The binder, a nanobody, covered a mostly helical surface on a VapC family toxin from a type II toxin-antitoxin system of Halobacteria. Acidic side chains lay there alongside aromatic and aliphatic ones. Nothing was measured in a laboratory: the structures were predicted, and each effect was judged from the computed interface.

Target sequence: MSVPDRVVFDIEPIVAHADDEPGSESVEEYLNAITAENATGYISRVNLTEIRYIIARKYDRNVADEYLDWLLDLGLTPVNIEALWDNAAEYVIEYNPSLGDSFALATAEAVDGTLLVGADDDYDDITTVAIERFREDPA

Starting binder sequence: QLQLVESGGGLVQAGGSMRLSCAASGSIDGPLMGWHRQAPGKQRELVAAIGKDRIYYDDSVKGRFTISRDNTKNTVYLQMNSLKVEDTAVYYCARPDFGGGIRRYWGQGTQVTVSS

Predicted complex (target, then binder):
Amino acid sequence: MSVPDRVVFDIEPIVAHADDEPGSESVEEYLNAITAENATGYISRVNLTEIRYIIARKYDRNVADEYLDWLLDLGLTPVNIEALWDNAAEYVIEYNPSLGDSFALATAEAVDGTLLVGADDDYDDITTVAIERFREDPA
Amino acid sequence: QLQLVESGGGLVQAGGSMRLSCAASGSIDGPLMGWHRQAPGKQRELVAAIGKDRIYYDDSVKGRFTISRDNTKNTVYLQMNSLKVEDTAVYYCARPDFGGGIRRYWGQGTQVTVSS
């Protein structure tokens, strides 16, 4: 599989990796490419916030802290809200995604990157950013 | 498959000390290692954890317990001083795995009983 030069994550691929859901092996290929410096990975601070409390509620706070440290140590680059909030608002106005998804879209636009999404067809109408799916067949 | 084996538990009087060991069948360098405990009728709770660059202690044991590790022996230790009756529990060693997702490997546990 050819991994894009710039990959943007929201919570779905990260949670799929964390929980070993269908498509987790595909997400590992993206993460491995980032570790090897064959791609650059990005994630908004809003999405990091979501991942932290989702993982902390499912496991505990220490696991969430260590998992986030592990993700960042791989080379995943946080993107600050200041750079994103205005475009994220425009995405909500135009497409009505969740707030977290709007920040992921804004991140992909800001870094000229490819947003990594699941099998969900909510993204079919979005043409302003490149989109790649880490899983295709919902169970 | 990673195995964790706890040892060192037993009976001790309040105010006493005890050292628990957790021997791992593989490398413990880098990942978070933790000690949890479960008192009768209660949920398992995190007591102490040691990662690459950080150490965590629950407030109830801070200053009395010390977690450490020996990477050459793949062993994590919990030194427990100034033991109280409320420290009575089964103590479990745990390790999450991040490369293939978040999962926890647990040992079988070792009983610690603190008598007054």
């Amino acid at each position: 599989m050819s991994v894009p030069d710039r990959v943007v994550f929201d919570i779905e691929p990260i949670v799929a990796h964390a929980d070993d859901e269908p498509g987790s092996e595909s997400v590992e290929e993206y993460l491995n490419a980032i570790t090897a410096e064959n791609a650059t990975g990005y994630i908004s601070r809003v999405n990091l916030t979501e991942i932290r409390y989702i993982i902390a509620r499912k496991y505990d706070r220490n696991v969430a802290d260590e998992y986030l440290d592990w993700l960042l140590d791989l080379g995943l680059t946080p993107v600050n809200i200041e750079a994103l909030w205005d475009n994220a608002a425009e995405y909500v106005i135009e497409y009505n995604p969740s707030l977290g998804d709007s920040f992921a879209l804004a991140t992909a636009e800001a870094v000229d990157g490819t947003l990594l999404v699941g099998a969900d067809d909510d993204y079919d109408d979005i043409t302003t950013v490149a989109i790649e799916r880490f899983r295709e067949d919902p169970a | 498959q990673l195995q964790l084996v706890e040892s060192g538990g037993g009976l001790v009087q309040a105010g006493g000390s005890m050292r628990l060991s957790c021997a791992a069948s593989g490398s413990i360098d880098g990942p978070l290692m933790g000690w949890h405990r479960q008192a009768p009728g209660k949920q398992r709770e995190l007591v102490a954890a040691i990662g690459k660059d950080r150490i965590y202690y629950d407030d109830s044991v801070k200053g009395r317990f010390t977690i450490s590790r020996d990477n050459t022996k793949n062993t994590v230790y919990l030194q427990m001083n100034s033991l109280k009756v409320e420290d009575t529990a089964v103590y479990y060693c745990a390790r999450p795995d991040f490369g293939g997702g978040i999962r926890r490997y647990w040992g079988q546990g070792t009983q610690v009983t603190v008598s007054s």

Numbering runs sequentially along each chain and follows no antibody scheme. Each change was made to the incumbent, the best design up to that point.

## Design 1: Leu32Tyr

Leu32Tyr left predicted binding essentially unchanged. In CDR1, the binder's first recognition loop, both leucine and tyrosine rested against target Glu66. The larger ring found no new partner, and leucine stayed.

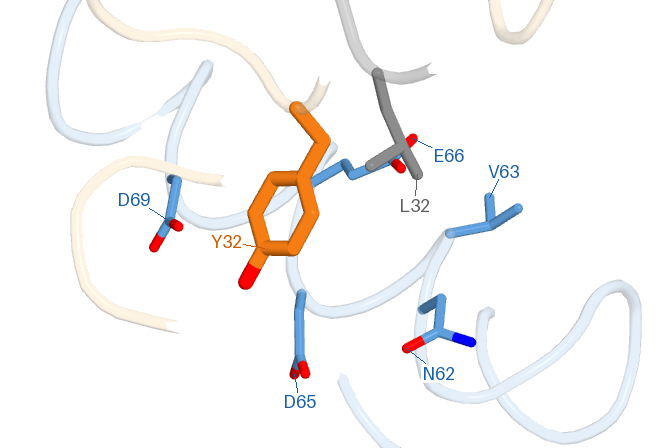
Leu32Tyr, with the old side chain gray, the new one orange, and target residues including Asn62, Val63 and Glu66 blue. Dashes in these pictures mark polar contacts in a single prediction; a bond that most other predictions lack is treated as absent in the text.

## Design 2: Ile102Ala

The Ile102Ala variant was predicted to bind less strongly than the incumbent. This CDR3 isoleucine shared a backbone-to-backbone hydrogen bond with target Ala18 and nestled among target Ala18, Ile55, Tyr59, Val63 and Tyr67. With alanine, the binder could not be placed reliably, probably because a methyl group left that hydrophobic pocket underfilled.

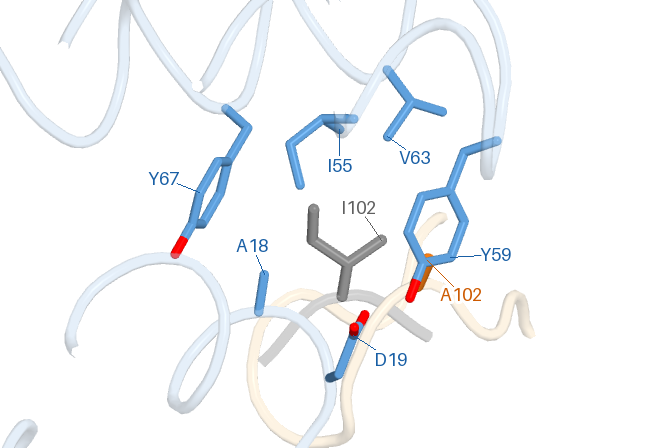
Ile102Ala, overlaid on the incumbent's pose, among target Ala18, Ile55, Tyr59, Val63 and Tyr67.

## Design 3: Phe98Leu

For Phe98Leu, the result was a loss in computed binding. The CDR3 phenylalanine had lain against target Glu66, Tyr67 and Trp70, whereas the variant's placement was uncertain. Leucine is hydrophobic too, so the ring's size and flat face likely mattered beside these aromatic neighbors.

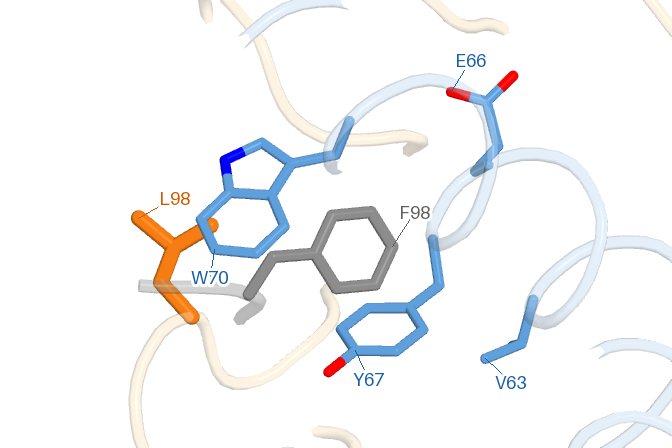
Phe98Leu, overlaid on the incumbent's pose, beside target Glu66, Tyr67 and Trp70.

## Design 4: Phe98His

Phe98His weakened predicted binding. No dependable arrangement replaced phenylalanine's contacts with target Glu66, Tyr67 and Trp70. Histidine kept a flat ring, but perhaps one too small and polar for this patch.

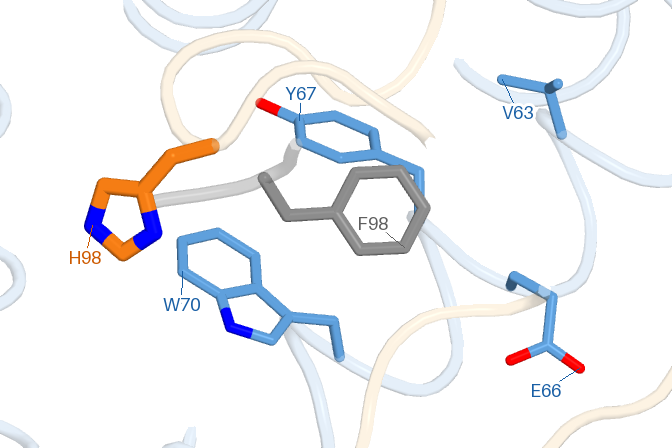
Phe98His, superimposed on the incumbent's pose, near target Glu66, Tyr67 and Trp70.

## Design 5: Gly99Leu

The Gly99Leu variant was expected to bind more weakly than the incumbent. The CDR3 glycine had hydrogen-bonded through its backbone to target His17; with leucine, the binding geometry became doubtful. A bulky, branched side chain may have been hard to accommodate here.

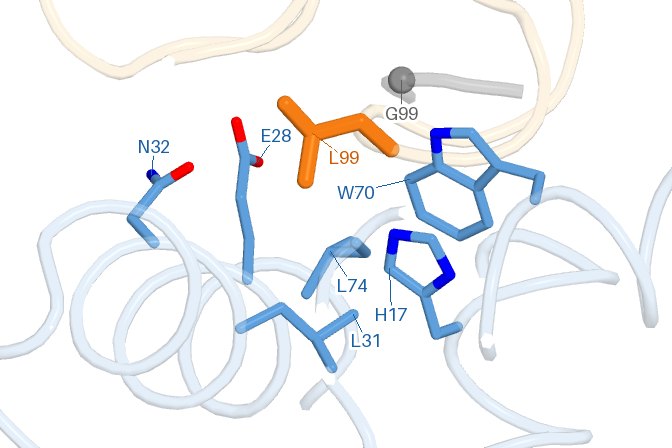
Gly99Leu with target His17, Glu28, Leu31 and Trp70.

## Design 6: Gly101Tyr

Gly101Tyr brought a loss in modelled binding. This CDR3 glycine had only grazed target His17 and Ala18, yet the variant had no reliable placement. Those faint contacts explained little; the loop may have needed glycine's small size or backbone freedom.

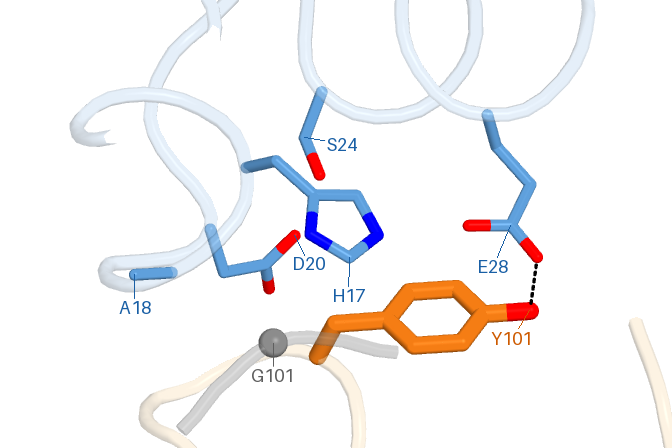
Gly101Tyr near target His17, Ala18, Asp20 and Glu28.

## Design 7: Gly101Phe

Gly101Phe lowered predicted binding. Glycine's light touch on target His17 and Ala18 again gave way to an uncertain complex. Since phenylalanine lacks tyrosine's hydroxyl, that group was unlikely to have caused the previous loss.

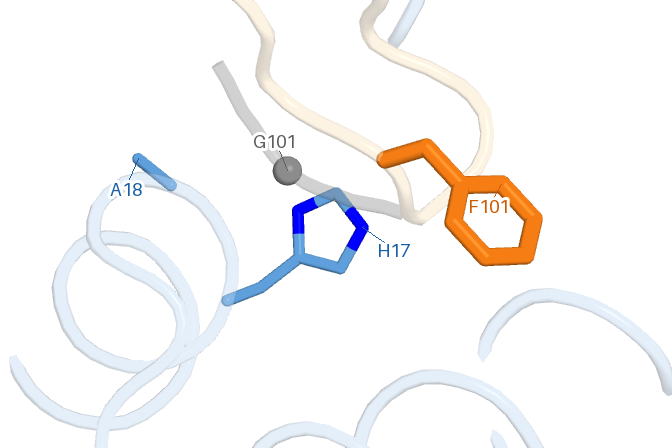
Gly101Phe, overlaid on the incumbent's pose, beside target His17 and Ala18.

## Design 8: Tyr56Arg

The Tyr56Arg variant was computed to bind less strongly than the incumbent. The CDR2 tyrosine had leaned on target Asn62, and arginine yielded no trustworthy arrangement. Even on an acidic surface, positive charge apparently could not replace the ring's packing.

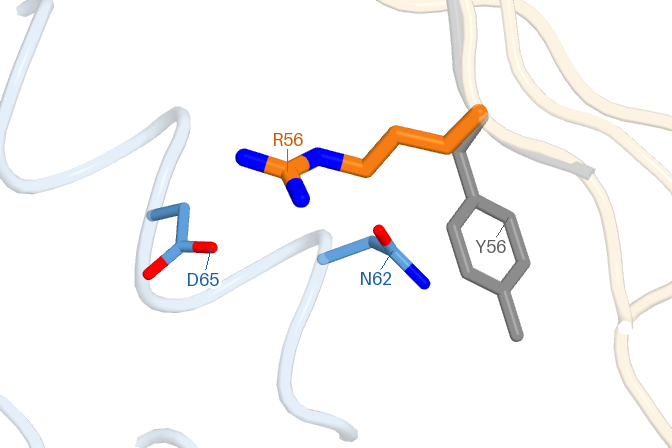
Tyr56Arg, superimposed on the incumbent's pose, with target Asn62 and Asp65.

## Design 9: Arg104Tyr

For Arg104Tyr, the result was a gain in predicted binding. This CDR3 position traded a salt bridge with target Asp60 for packing against target Val63. Exposed salt bridges often contribute little because water competes for both charges, which may have made arginine expendable. The variant became the incumbent.

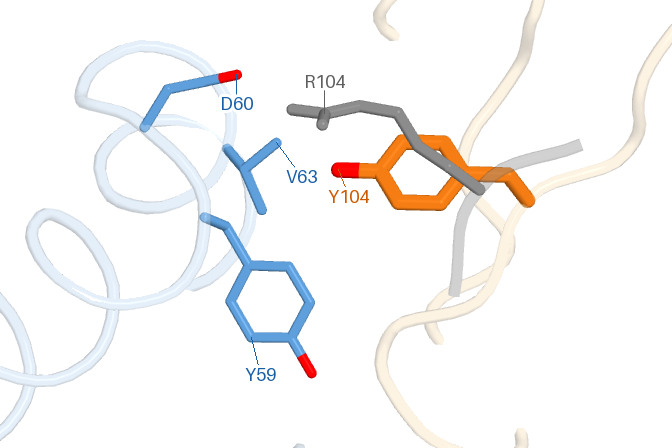
Arg104Tyr beside target Tyr59, Asp60 and Val63.

## Design 10: Gly99Pro

Gly99Pro strengthened modelled binding and was carried forward. Proline kept the backbone hydrogen bond to target His17 and added contact with target Trp70, while binder Arg103 gained a salt bridge to target Asp20. The compact ring plausibly fitted where the longer leucine had not.

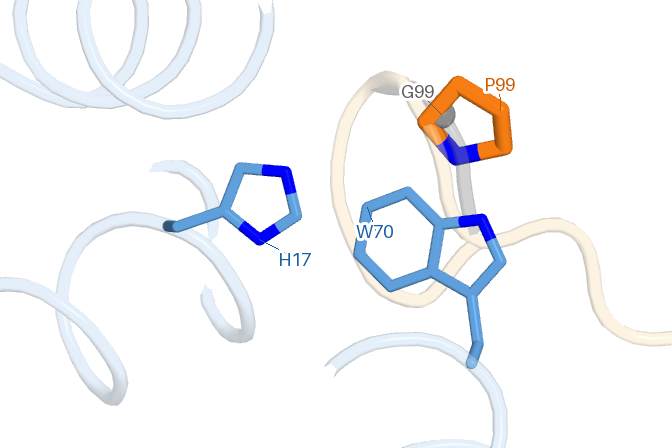
Gly99Pro with target His17 and Trp70.

## Design 11: Pro96Val

The Pro96Val variant was predicted to bind far more strongly than the incumbent, and replaced it. Proline had only brushed target Val63, and valine made no lasting target contact, so the effect seemed indirect.

Backbone hydrogen bonds appeared between binder Lys52 and target Glu66 and between binder Gly100 and target Glu28, while those from binder Phe98 and Pro99 to target His17 disappeared. Removing proline's backbone constraint may have let CDR3 settle differently.

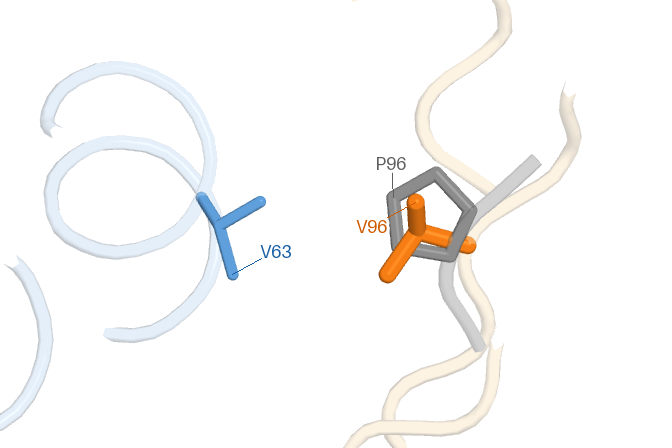
Pro96Val near target Val63.

## Design 12: Phe98Val

Phe98Val gave a loss in predicted binding. Valine still touched target Glu66, Tyr67 and Trp70, and binder Val96 now met target Val63. However, binder Lys52, Gly100 and Gly101 lost their backbone hydrogen bonds to target Glu66, Glu28 and His17, respectively. The phenyl ring probably helped position the surrounding interface.

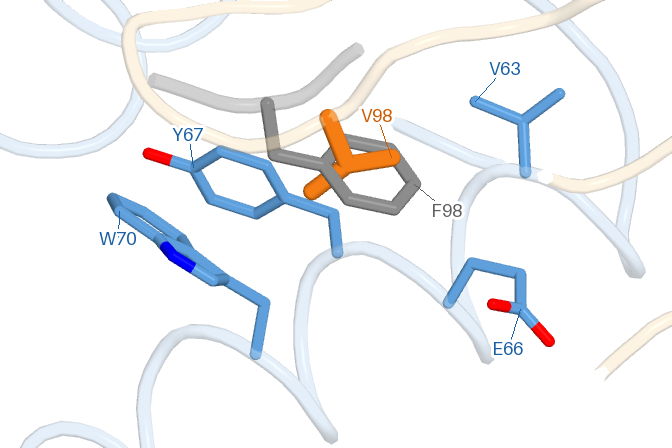
Phe98Val beside target Val63, Glu66, Tyr67 and Trp70.

## Design 13: Pro99Ser

Pro99Ser left computed binding about the same, so proline stayed. Serine preserved the contact with target Trp70 and restored a backbone hydrogen bond to target His17. Taken with the glycine and leucine results, this suggested that a small side chain mattered more than proline's rigidity.

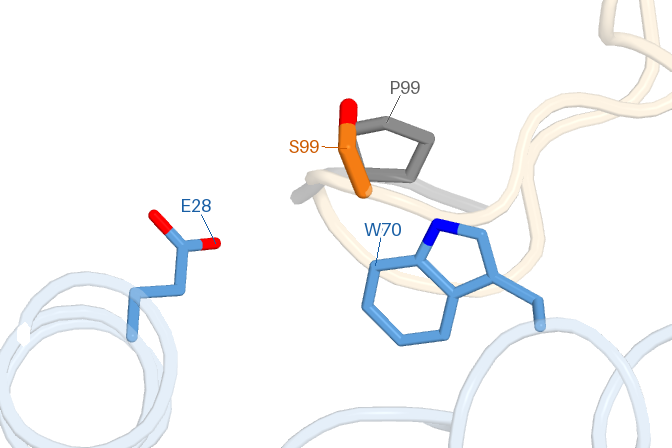
Pro99Ser with target Glu28 and Trp70.

## Design 14: Tyr104Gln

The Tyr104Gln variant was expected to bind about as strongly as the incumbent. Tyrosine by now rested on target Tyr59; glutamine held no steady contact, although binder Val96 gained one with target Val63. The earlier gain here may therefore have owed more to removing arginine than to adding a ring. Tyrosine was retained.

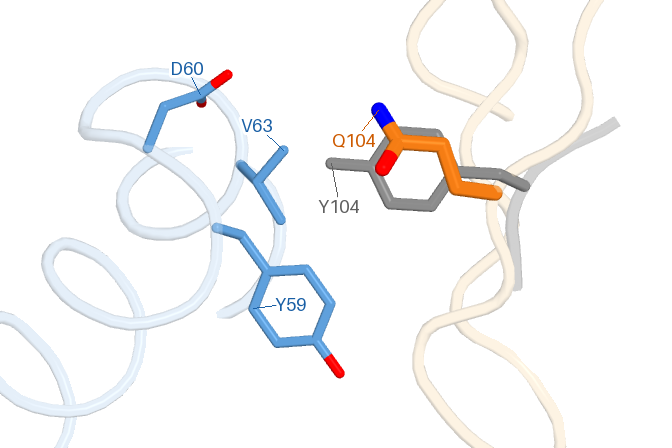
Tyr104Gln near target Tyr59, Asp60 and Val63.

## Design 15: Gly101Gln

For Gly101Gln, the result was a large loss in predicted binding. Glutamine touched target Asp20 but gave up glycine's backbone hydrogen bond to target His17. Binder Pro99 also lost contact with target Trp70, and binder Gly100 lost its hydrogen bond to target Glu28. As with the aromatic replacements, a side chain here seemed to disturb the loop.

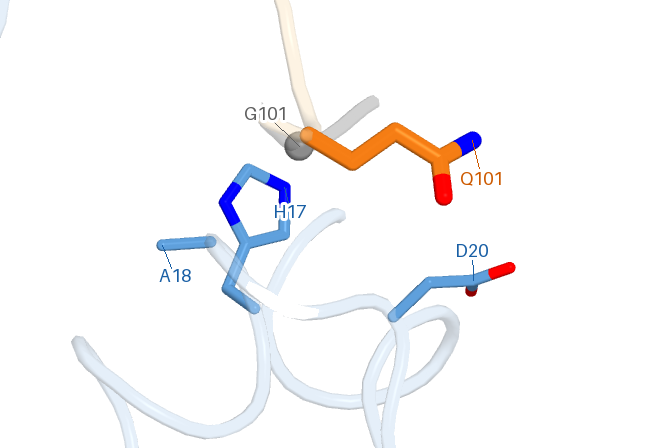
Gly101Gln beside target His17, Ala18 and Asp20.

## What the predictions favored

The best design carried Pro96Val + Gly99Pro + Arg104Tyr. Its interface was modelled with confidence, and its predicted binding was far stronger than the starting binder's.

Final binder sequence: QLQLVESGGGLVQAGGSMRLSCAASGSIDGPLMGWHRQAPGKQRELVAAIGKDRIYYDDSVKGRFTISRDNTKNTVYLQMNSLKVEDTAVYYCARVDFPGGIRYYWGQGTQVTVSS

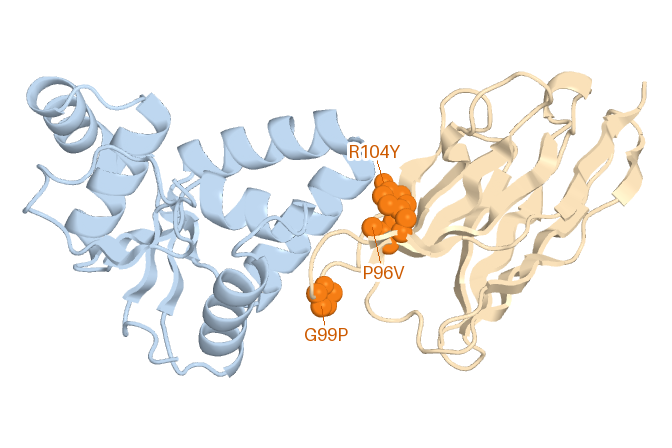
The final complex, with the target pale blue, the binder pale orange, and the side chains of Pro96Val + Gly99Pro + Arg104Tyr as orange spheres.

The predictions favored two hydrophobic anchors in CDR3: Ile102 in the pocket lined by target Ala18, Ile55, Tyr59, Val63 and Tyr67, and Phe98 against target Glu66, Tyr67 and Trp70. Around them, the loop fared best with valine rather than proline at 96, compact proline or serine at 99, glycine at 101, and uncharged tyrosine or glutamine at 104.

In CDR2, they favored Tyr56 against target Asn62. Binder Lys52 formed a salt bridge with target Asp73, as did binder Arg54 with target Glu66 and Asp69, though neither position was varied. In CDR1, position 32 accepted leucine or tyrosine.

The binder changes to avoid, by these predictions, were shrinking either anchor, placing arginine at 56 or 104, putting leucine's bulk at 99, and adding a large side chain at 101.